The target is a PadR family transcriptional regulator from Haloarculaceae, and the binder is a minibinder of 74 residues. Everything said here about structure or binding is computed; no laboratory measurement stands behind any of it.

Target sequence: MSSRSDDTMDGDSSISDLQRLYAEVTGGDEEEGSPDSVQSADEFLSEVLESFAPAGEFAFSEETVKGDLSEILLTLVAHRSAETNGKRLMEDLGRVFDADLSPGTVYPQLHEFEEEGLLERHELVRTKEYQLDDAEACRERIAAEMRQHLVLGLFYHRALAEL

Starting binder sequence: LVETVAALAAKLETPRQAERFAWKVAMFFVRKGREAAGDEEEREELFEQMMISMLILQARLEELEREERRRRGQ

The predicted pose of the binder on its target:
Amino acid sequence: MSSRSDDTMDGDSSISDLQRLYAEVTGGDEEEGSPDSVQSADEFLSEVLESFAPAGEFAFSEETVKGDLSEILLTLVAHRSAETNGKRLMEDLGRVFDADLSPGTVYPQLHEFEEEGLLERHELVRTKEYQLDDAEACRERIAAEMRQHLVLGLFYHRALAEL
Amino acid sequence: LVETVAALAAKLETPRQAERFAWKVAMFFVRKGREAAGDEEEREELFEQMMISMLILQARLEELEREERRRRGQ
């Protein structure tokens, strides 16, 4: 066994990894294993929290979840592959965000999205399921909210460096 | 790493490429954050780089979508 088995190639390999990912998307490769399912999105969020938030030290505040409820719901609908009904969406809020929001808060927001043309509702035998109607408008709304939070986070980050 | 993401993003040619690349870059940062367990300073730096990279890639995606609409609207 040589001391080179733990080679420092990993330090330089980050740039090479990014270049390989670029080649994958420009080389005509198919998108097998894409993370675009709702289940895959749930797994992604969990991995982000495990990677970047200390265990047990991060929790979304209730005020944050309520303040962003609109875009959170659009995102949950966009990424669920099945059973996109109000009950399941409320279970997602509890599981992912630790938010115990009432039906009286969640369902009116879903109905507003129907009226705006962002979501459409399909009545099935035992439930009502939602899916995106105007997908471009939904993406724009989610991206705008994402930008607000990311830029504000960077603002705070810079401020902390100056304290 | 952010500089590399920006340089590669500038070379993307379609909205589909940008969308796929953004997801792959996000997963790259998640993996690096997991590998940096126990080094809180490195994880915070990785998270900052991820945030900046996502902003860059979203802006690039939107730019490419506008370009595609112009070509199709002609």

The starting design is helical and meets the target along three stretches. Helix 1 and the loop before it lay small and greasy side chains, Leu1, Thr4, Val5 and Leu8, on the target's Leu18, with Leu8 reaching Gln19 and Tyr22 as well. Helix 2 runs through the middle. Its Phe21 sits on the target's Leu21, Tyr22 and Val25, its Phe28 on Ser14, Asp17 and Leu18, and its Trp23, Ala26 and Met27 on Phe44. Helix 3 covers the rest: Leu46, Phe47 and Met50 lie against the target's Phe52, while Met51, Ile52 and Leu55 meet a greasy patch that includes Leu150 and Leu154.

Charge frames these contacts. The binder's Arg16, Lys24 and Arg34 pair with the target's Glu31, Glu24 and Glu50, and at the far end of helix 3 Glu62 pairs with the target's Arg147 and Arg69 with its Glu136. This design is the first incumbent, and each candidate below is compared with the incumbent of its moment.

## Candidate 1: p.Phe29Tyr, p.Phe47His and p.Met50Arg

Annotation for p.Phe29Tyr, p.Phe47His and p.Met50Arg together: probably a much worse binder, by prediction. The incumbent stays.

In the incumbent, Phe47 and Met50 on helix 3 both rest on the target's Phe52, and Phe29 on helix 2 only grazes it. With the three substitutions, the model no longer places the binder reliably, so there are no new contacts to read. A likely reason is that histidine and a charged arginine are poorer company for a phenylalanine than the greasy side chains they replace, but the trio cannot say which substitution does the harm.

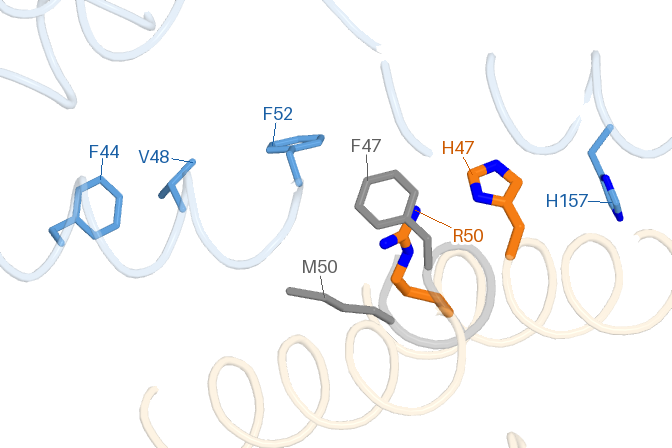
Close-up of p.Met50Arg and p.Phe47His with the target's Phe44, Val48, Phe52 and His157; the old side chains are gray, the new ones orange and the target's residues blue. The close-ups each come from a single predicted structure, whose polar contacts are dashed; the discussion ignores those that don't recur across predictions.

## Candidate 2: p.Lys24Leu and p.Met27Arg

The predicted outcome of p.Lys24Leu with p.Met27Arg for engagement of the target is an improvement. This pair becomes the new incumbent.

Both positions are on helix 2. Lys24 packs on the target's Leu21 and Val25 and pairs with its Glu24; Leu24 keeps Leu21 and still touches Glu24, but gives up the salt bridge. Met27 packs on the target's Phe44, whereas Arg27 forms a salt bridge with its Glu47. Farther away, the binder's Glu65 gains a salt bridge with the target's Arg139, and its Arg43 loses a hydrogen bond to the backbone of Ser51. Opposite charges meeting at Arg27 and Glu47 plausibly help, though the two substitutions are never separated.

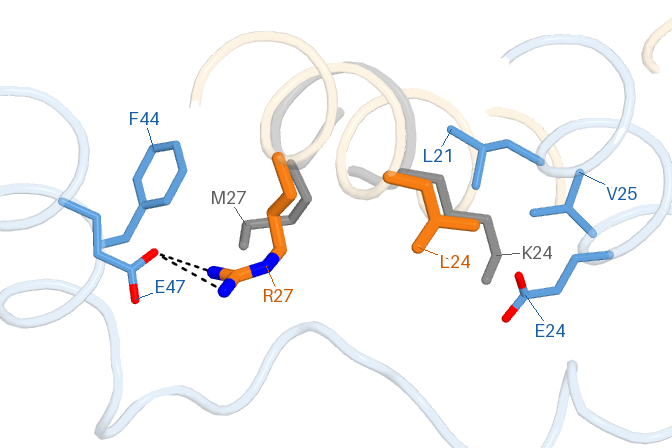
Close-up of p.Lys24Leu and p.Met27Arg beside the target's Leu21, Glu24, Val25, Phe44 and Glu47.

## Candidate 3: p.Ala26Ile and p.Met51Trp

Affinity annotation for p.Ala26Ile with p.Met51Trp: a large predicted decline from the running best. The incumbent stays.

Ala26 on helix 2 hardly reaches the target's Phe44, and Ile26 packs on it properly. On helix 3, Met51 lies on the target's Leu150 and Leu154; Trp51 keeps Leu150 but trades Leu154 for Gly153. Around them, the binder's Val30 loses Phe44, Ile52 loses Leu154 and Leu55 loses Arg147, while Arg43 gains hydrogen bonds to the backbone of Ser51 and Ala53. Both new side chains are bulkier, so crowding that pushes neighbors off their contacts is a fair inference. The pair does not show which one matters more.

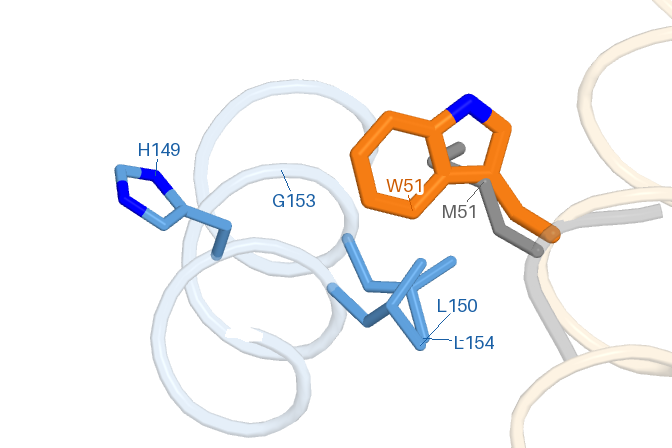
Close-up of p.Met51Trp beside the target's His149, Leu150, Gly153 and Leu154.

## Candidate 4: p.Gln17His

Next to the running best, the p.Gln17His variant is predicted to bind the target about equally well. The incumbent keeps its glutamine.

Gln17, near the start of helix 2, packs on the target's Thr26. His17 does the same and adds Val25, and the binder's Phe28 picks up a contact with Leu21. The extra contacts bring no predicted gain. One polar side chain replaces another here, which may be why little changes.

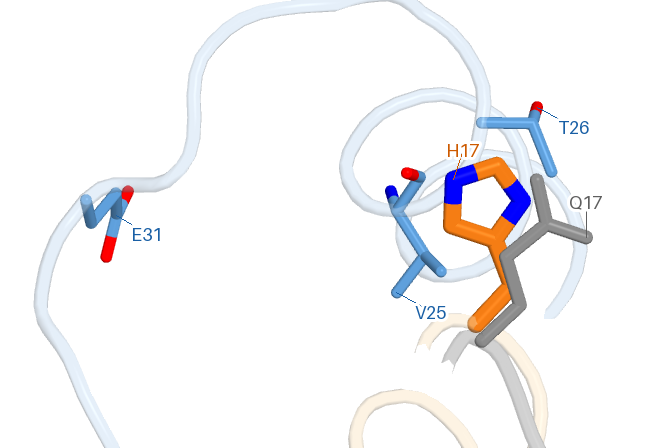
Close-up of p.Gln17His beside the target's Val25, Thr26 and Glu31.

## Candidate 5: p.Val5Ile, p.Leu24His and p.Glu48Phe

The interaction between the target and the variant carrying p.Val5Ile, p.Leu24His and p.Glu48Phe suffers, according to the prediction. The incumbent stays.

On helix 1, Ile5 packs on the target's Leu18 just as Val5 does. On helix 2, His24 keeps Leu21 but loses Glu24. The largest shift is on helix 3: Glu48 has a hydrogen bond to the target's His157 and a salt bridge with its Arg158, and Phe48 replaces these with packing on Leu154 and His157. Losing a negative charge that pairs with an arginine may contribute, but three substitutions arrive together and the blame cannot be divided.

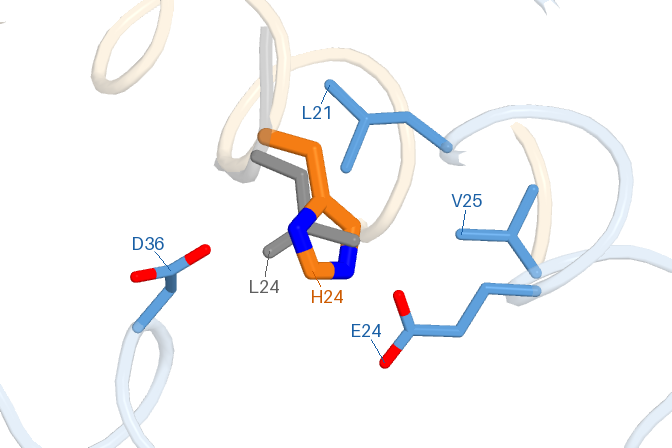
Close-up of p.Leu24His beside the target's Leu21, Glu24, Val25 and Asp36.

## Candidate 6: p.Leu8Phe

Annotation for p.Leu8Phe: probably a neutral change, as modelled. The incumbent keeps Leu8.

Leu8 sits on helix 1 and packs on the target's Leu18, Gln19 and Tyr22. Phe8 packs on the same three residues. Both side chains are hydrophobic, and this site seems to accept the larger, aromatic one without rewarding it.

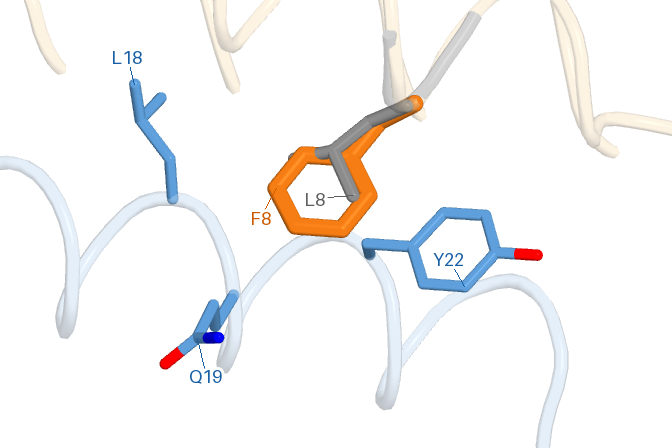
Close-up of p.Leu8Phe beside the target's Leu18, Gln19 and Tyr22.

## Candidate 7: p.Trp23Arg

The predicted outcome of p.Trp23Arg for engagement of the target is essentially no change. The incumbent keeps its tryptophan.

Trp23, on helix 2, packs on the target's Pro35 and Phe44. Arg23 makes no lasting contact with the target at all. One might expect the loss of such a large aromatic surface to cost something, and the contacts do not explain why it doesn't. The cautious reading is that the tryptophan's packing contributes little to the prediction.

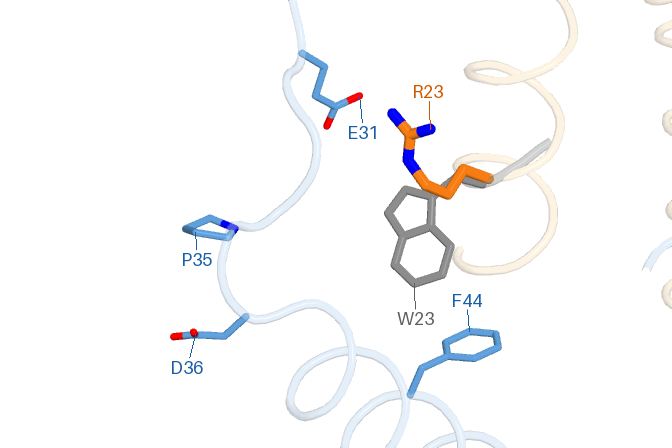
Close-up of p.Trp23Arg beside the target's Glu31, Pro35, Asp36 and Phe44.

## Candidate 8: p.Trp23Asn and p.Met51Asn

Affinity annotation for p.Trp23Asn with p.Met51Asn: a large predicted decline from the running best. The incumbent stays.

Asn23 loses Pro35 and Phe44, and Asn51 on helix 3 loses Leu150 and Leu154; neither finds a stable partner on the target. The binder's Arg27 also drops its salt bridge with Glu47, Val30 leaves Phe44 and Ile52 leaves Leu154, while Ala26 gains Phe44 and Leu55 gains Leu154. Since position 23 tolerates arginine, the greater suspicion falls on Met51, where a small polar side chain replaces a greasy one against leucines. That remains an inference, because asparagine at 23 is not tried alone.

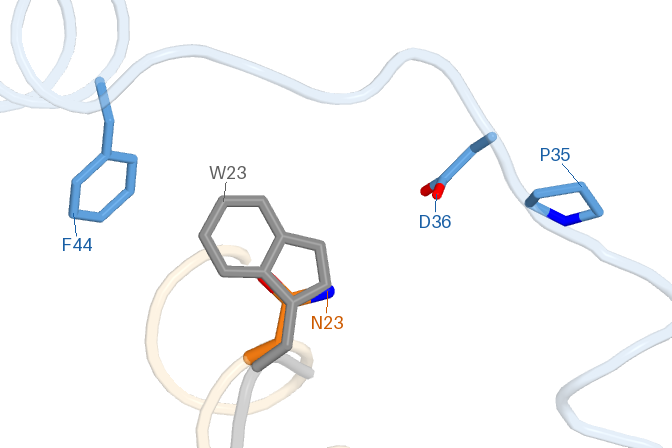
Close-up of p.Trp23Asn beside the target's Pro35, Asp36 and Phe44.

## Candidate 9: p.Phe47Tyr

Next to the running best, the p.Phe47Tyr variant is predicted to bind the target worse. The incumbent keeps Phe47.

This is a single substitution on helix 3, so the effect belongs to it. Phe47 packs on the target's Phe52, and so does Tyr47; the listed contact is unchanged. What differs is the added hydroxyl, and a polar group in greasy surroundings is a plausible cost.

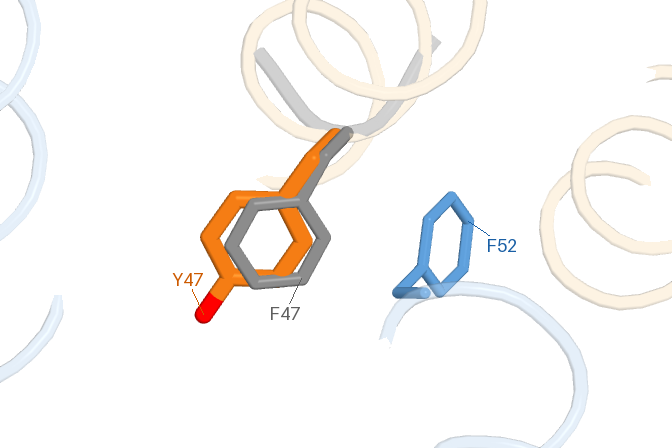
Close-up of p.Phe47Tyr beside the target's Phe52.

## Candidate 10: p.Leu1Tyr, p.Leu24Val and p.Arg69Lys

The interaction between the target and the variant with p.Leu1Tyr, p.Leu24Val and p.Arg69Lys suffers, again by prediction. The incumbent stays.

Leu1, in the opening loop, packs on the target's Ser14. Tyr1 does more: it hydrogen-bonds to Ser14 and also reaches Ile15 and Leu18. On helix 2, Val24 keeps Leu21 and trades Glu24 for Val25. Near the end of helix 3, Lys69 preserves the salt bridge that Arg69 makes with the target's Glu136. On paper the contacts look as good as before or better, so they do not explain the decline, and no single substitution can be blamed.

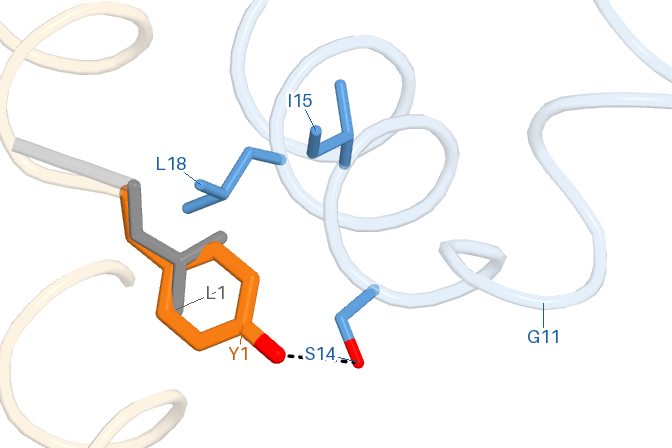
Close-up of p.Leu1Tyr beside the target's Gly11, Ser14, Ile15 and Leu18.

## Candidate 11: p.Leu1Val, p.Leu8Val and p.Gln17Met

Annotation for p.Leu1Val, p.Leu8Val and p.Gln17Met together: probably a much worse binder, by prediction. The incumbent stays.

In the incumbent, Leu1 touches the target's Ser14, Leu8 covers Leu18, Gln19 and Tyr22, and Gln17 packs on Thr26. The model cannot settle on a trustworthy placement for the variant, so its contacts are unknown. Valine is smaller than leucine, and two such cuts may leave this end of the interface underfilled. The three substitutions are not tested apart.

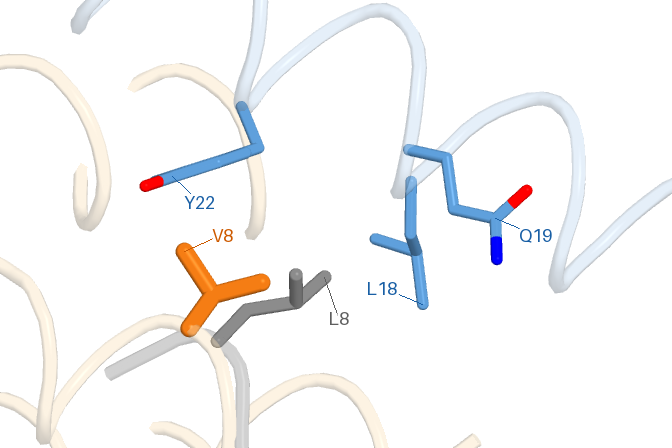
Close-up of p.Leu8Val beside the target's Leu18, Gln19 and Tyr22.

## Candidate 12: p.Thr4Phe

The predicted outcome of p.Thr4Phe for engagement of the target is no real change. The incumbent keeps Thr4.

Thr4, on helix 1, packs on the target's Leu18. Phe4 is much larger and spreads over Ile15, Leu18 and Gln19, and the binder's Leu46 gains a contact with Phe52. The longer list of contacts earns nothing in the prediction, a reminder that counting touches is not the same as estimating affinity.

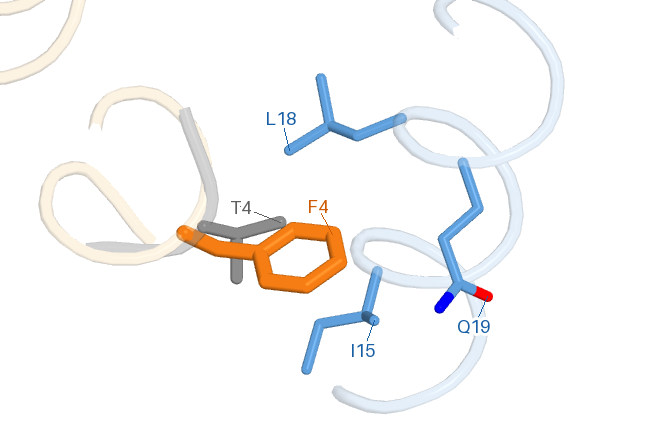
Close-up of p.Thr4Phe beside the target's Ile15, Leu18 and Gln19.

## Candidate 13: p.Phe47Val

Affinity annotation for p.Phe47Val: no predicted departure from the running best. The incumbent keeps Phe47.

Val47 still packs on the target's Phe52, despite being smaller and not aromatic. Nearby, the binder's Glu48 loses its hydrogen bond to His157. Because valine remains hydrophobic, it probably suits Phe52 well enough, which suggests that an aromatic ring is not essential at this position.

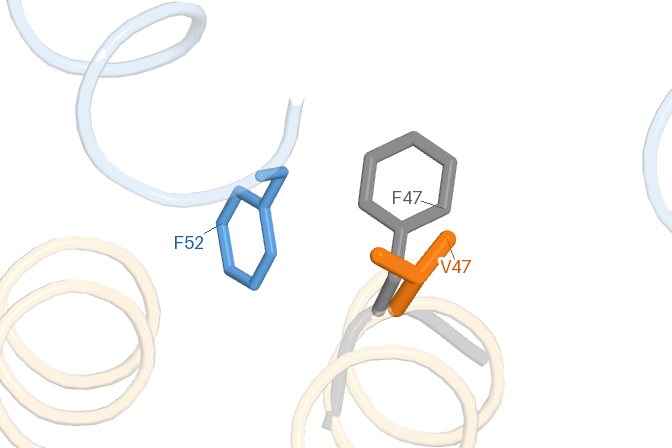
Close-up of p.Phe47Val beside the target's Phe52.

## Candidate 14: p.Glu41Asp

Next to the running best, the p.Glu41Asp variant is predicted to bind the target about equally well. The incumbent keeps Glu41.

Glu41 is on helix 3 and has no stable contact with the target; neither does Asp41. The substitution keeps the negative charge and shortens the side chain slightly, so a flat result is what one would expect.

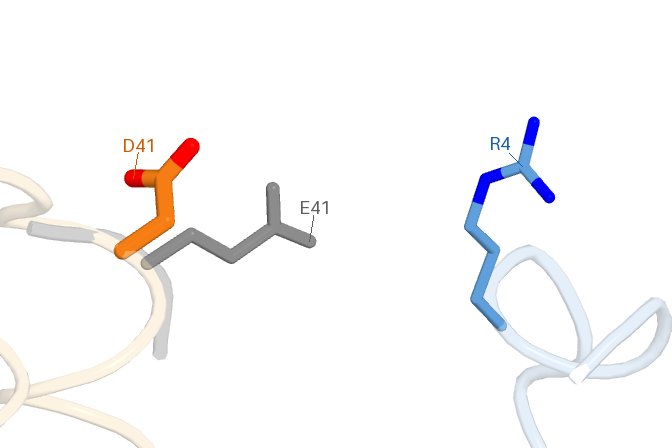
Close-up of p.Glu41Asp with the target's Arg4.

## Candidate 15: p.Lys32Phe, p.Leu55Ala and p.Gln58Glu

The interaction between the target and the variant with p.Lys32Phe, p.Leu55Ala and p.Gln58Glu suffers in the prediction. The incumbent stays.

On helix 2, Lys32 hydrogen-bonds to the target's Ser14, and Phe32 merely packs on it. On helix 3, Leu55 covers Arg147, Leu150 and Val151, but Ala55 touches only Leu154. Glu58 gains a salt bridge with Arg147 and packing on Leu150, while giving up Ala143. Met51 shifts from Leu150 and Leu154 to His157, which Ile52 also reaches, and Glu48 loses its hydrogen bond to His157. The new salt bridge does not rescue the group; the small alanine leaving greasy surface uncovered is a likely contributor, though not an isolated one.

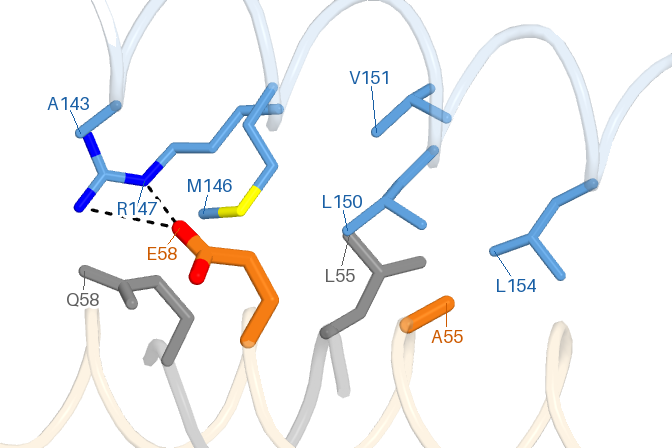
Close-up of p.Gln58Glu and p.Leu55Ala beside the target's Ala143, Met146, Arg147, Leu150, Val151 and Leu154.

## Candidate 16: p.Phe47Leu

Annotation for p.Phe47Leu: probably a better binder, as predicted. It becomes the new incumbent.

Leu47 packs on the target's Phe52, as Phe47 does, so the contacts alone do not account for the gain. Set beside the earlier single substitutions, the pattern is suggestive: tyrosine is predicted worse, valine level and leucine better. A purely hydrophobic side chain of middling size seems to suit this spot.

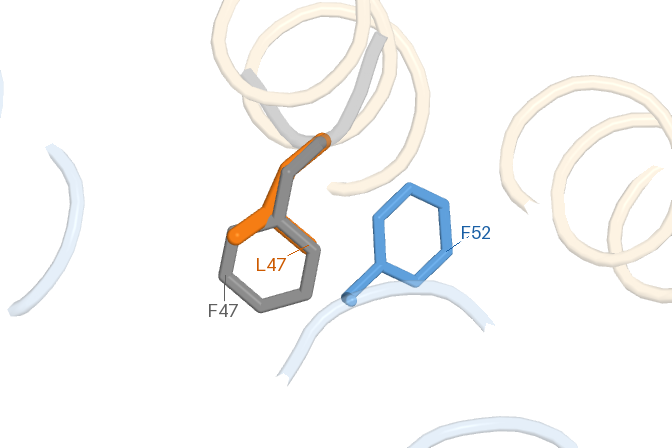
Close-up of p.Phe47Leu beside the target's Phe52.

## Candidate 17: p.Leu12Ile, p.Glu44Ser and p.Met50Phe

The predicted outcome of p.Leu12Ile, p.Glu44Ser and p.Met50Phe for engagement of the target is an improvement. All three are carried forward in the new incumbent.

Ile12, in the loop after helix 1, packs on the target's Tyr22 as Leu12 does. On helix 3, Glu44 hardly meets His157, whereas Ser44 hydrogen-bonds to it through both its side chain and its backbone. Phe50 stays on Phe52, where Met50 was. Elsewhere, the binder's Gln17 gains Val25, Arg34 a salt bridge with Glu50, and Met51 a contact with Gly153. The new hydrogen bonds at Ser44 are the clearest local change and may help, but the credit belongs to the trio.

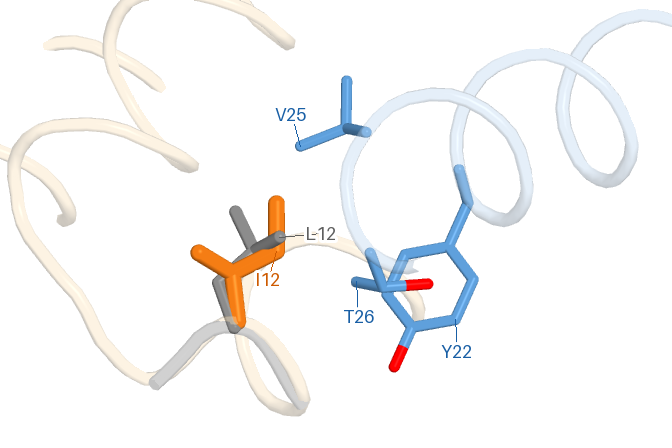
Close-up of p.Leu12Ile beside the target's Tyr22, Val25 and Thr26.

## Candidate 18: p.Phe21Asn

Affinity annotation for p.Phe21Asn: a large predicted decline from the running best. The incumbent stays.

Phe21, on helix 2, packs on the target's Leu21, Tyr22 and Val25. Asn21 holds on to none of them. Neighbors slip too: Val5 loses Leu18, Ile12 loses Tyr22 and Gln17 loses Val25. Leu24 gains Val25 and Arg43 gains a hydrogen bond to the backbone of Ala53, without making up the difference. As this is a single substitution, the loss is its own, and swapping a large aromatic for a small polar side chain on a greasy patch is the probable cause.

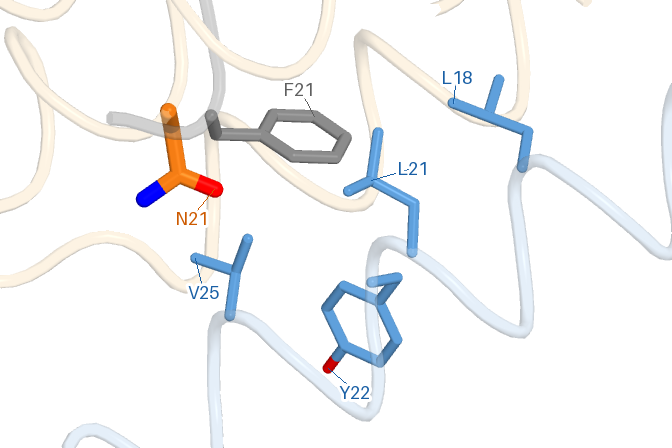
Close-up of p.Phe21Asn beside the target's Leu18, Leu21, Tyr22 and Val25.

## The best design

The overall best is the incumbent from candidate 17. It differs from the start by p.Leu12Ile, p.Lys24Leu, p.Met27Arg, p.Glu44Ser, p.Phe47Leu and p.Met50Phe, and is predicted to bind far better than the starting design, with a confidently modelled interface.

Final binder sequence: LVETVAALAAKIETPRQAERFAWLVARFFVRKGREAAGDEEERSELLEQFMISMLILQARLEELEREERRRRGQ

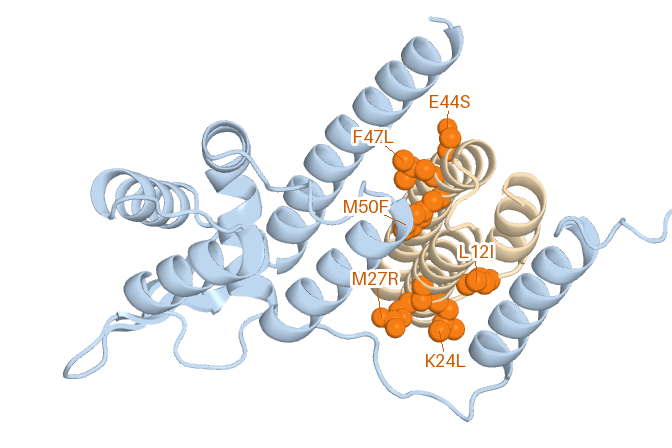
The whole final complex, with the target in pale blue, the binder in pale orange and the side chains that differ from the start as orange spheres.

## What this target wants from a binder

The predictions favor a greasy core with charges matched around it. The firmest single lesson is at position 21, which faces the target's Leu21, Tyr22 and Val25: keep the large aromatic phenylalanine, and avoid asparagine. Position 47, against Phe52, favors leucine; valine and phenylalanine are serviceable, and tyrosine is worse. Position 50 shares Phe52, and phenylalanine there belongs to a winning trio while arginine belongs to a failing one.

Against the target's Leu150 and Leu154, the predictions favor leaving Met51 alone, since both tryptophan and asparagine appear in badly losing pairs. Leu55 also looks worth keeping. On helix 1, position 8 accepts leucine or phenylalanine, and valine is suspect only as part of a losing trio. Leucine at 24 sits in the best design, while histidine and valine there appear only in losing groups.

Around the core, the target's acidic residues call for positive partners: Arg27 for Glu47, Arg34 for Glu50 and Arg69 for Glu136. Its Arg147 and Arg139 suit the binder's Glu62 and Glu65. Serine at 44 offers hydrogen bonds to His157. One flaw remains untested: the binder's Glu42 lies near the target's Asp10, where like charges should repel.

Positions 4, 17, 23 and 41 tolerate the single substitutions tried, so they offer room for other needs. The habits to avoid are polar side chains in the greasy core, bulk added where the fit is already close, and trust in a longer contact list as proof of a better binder.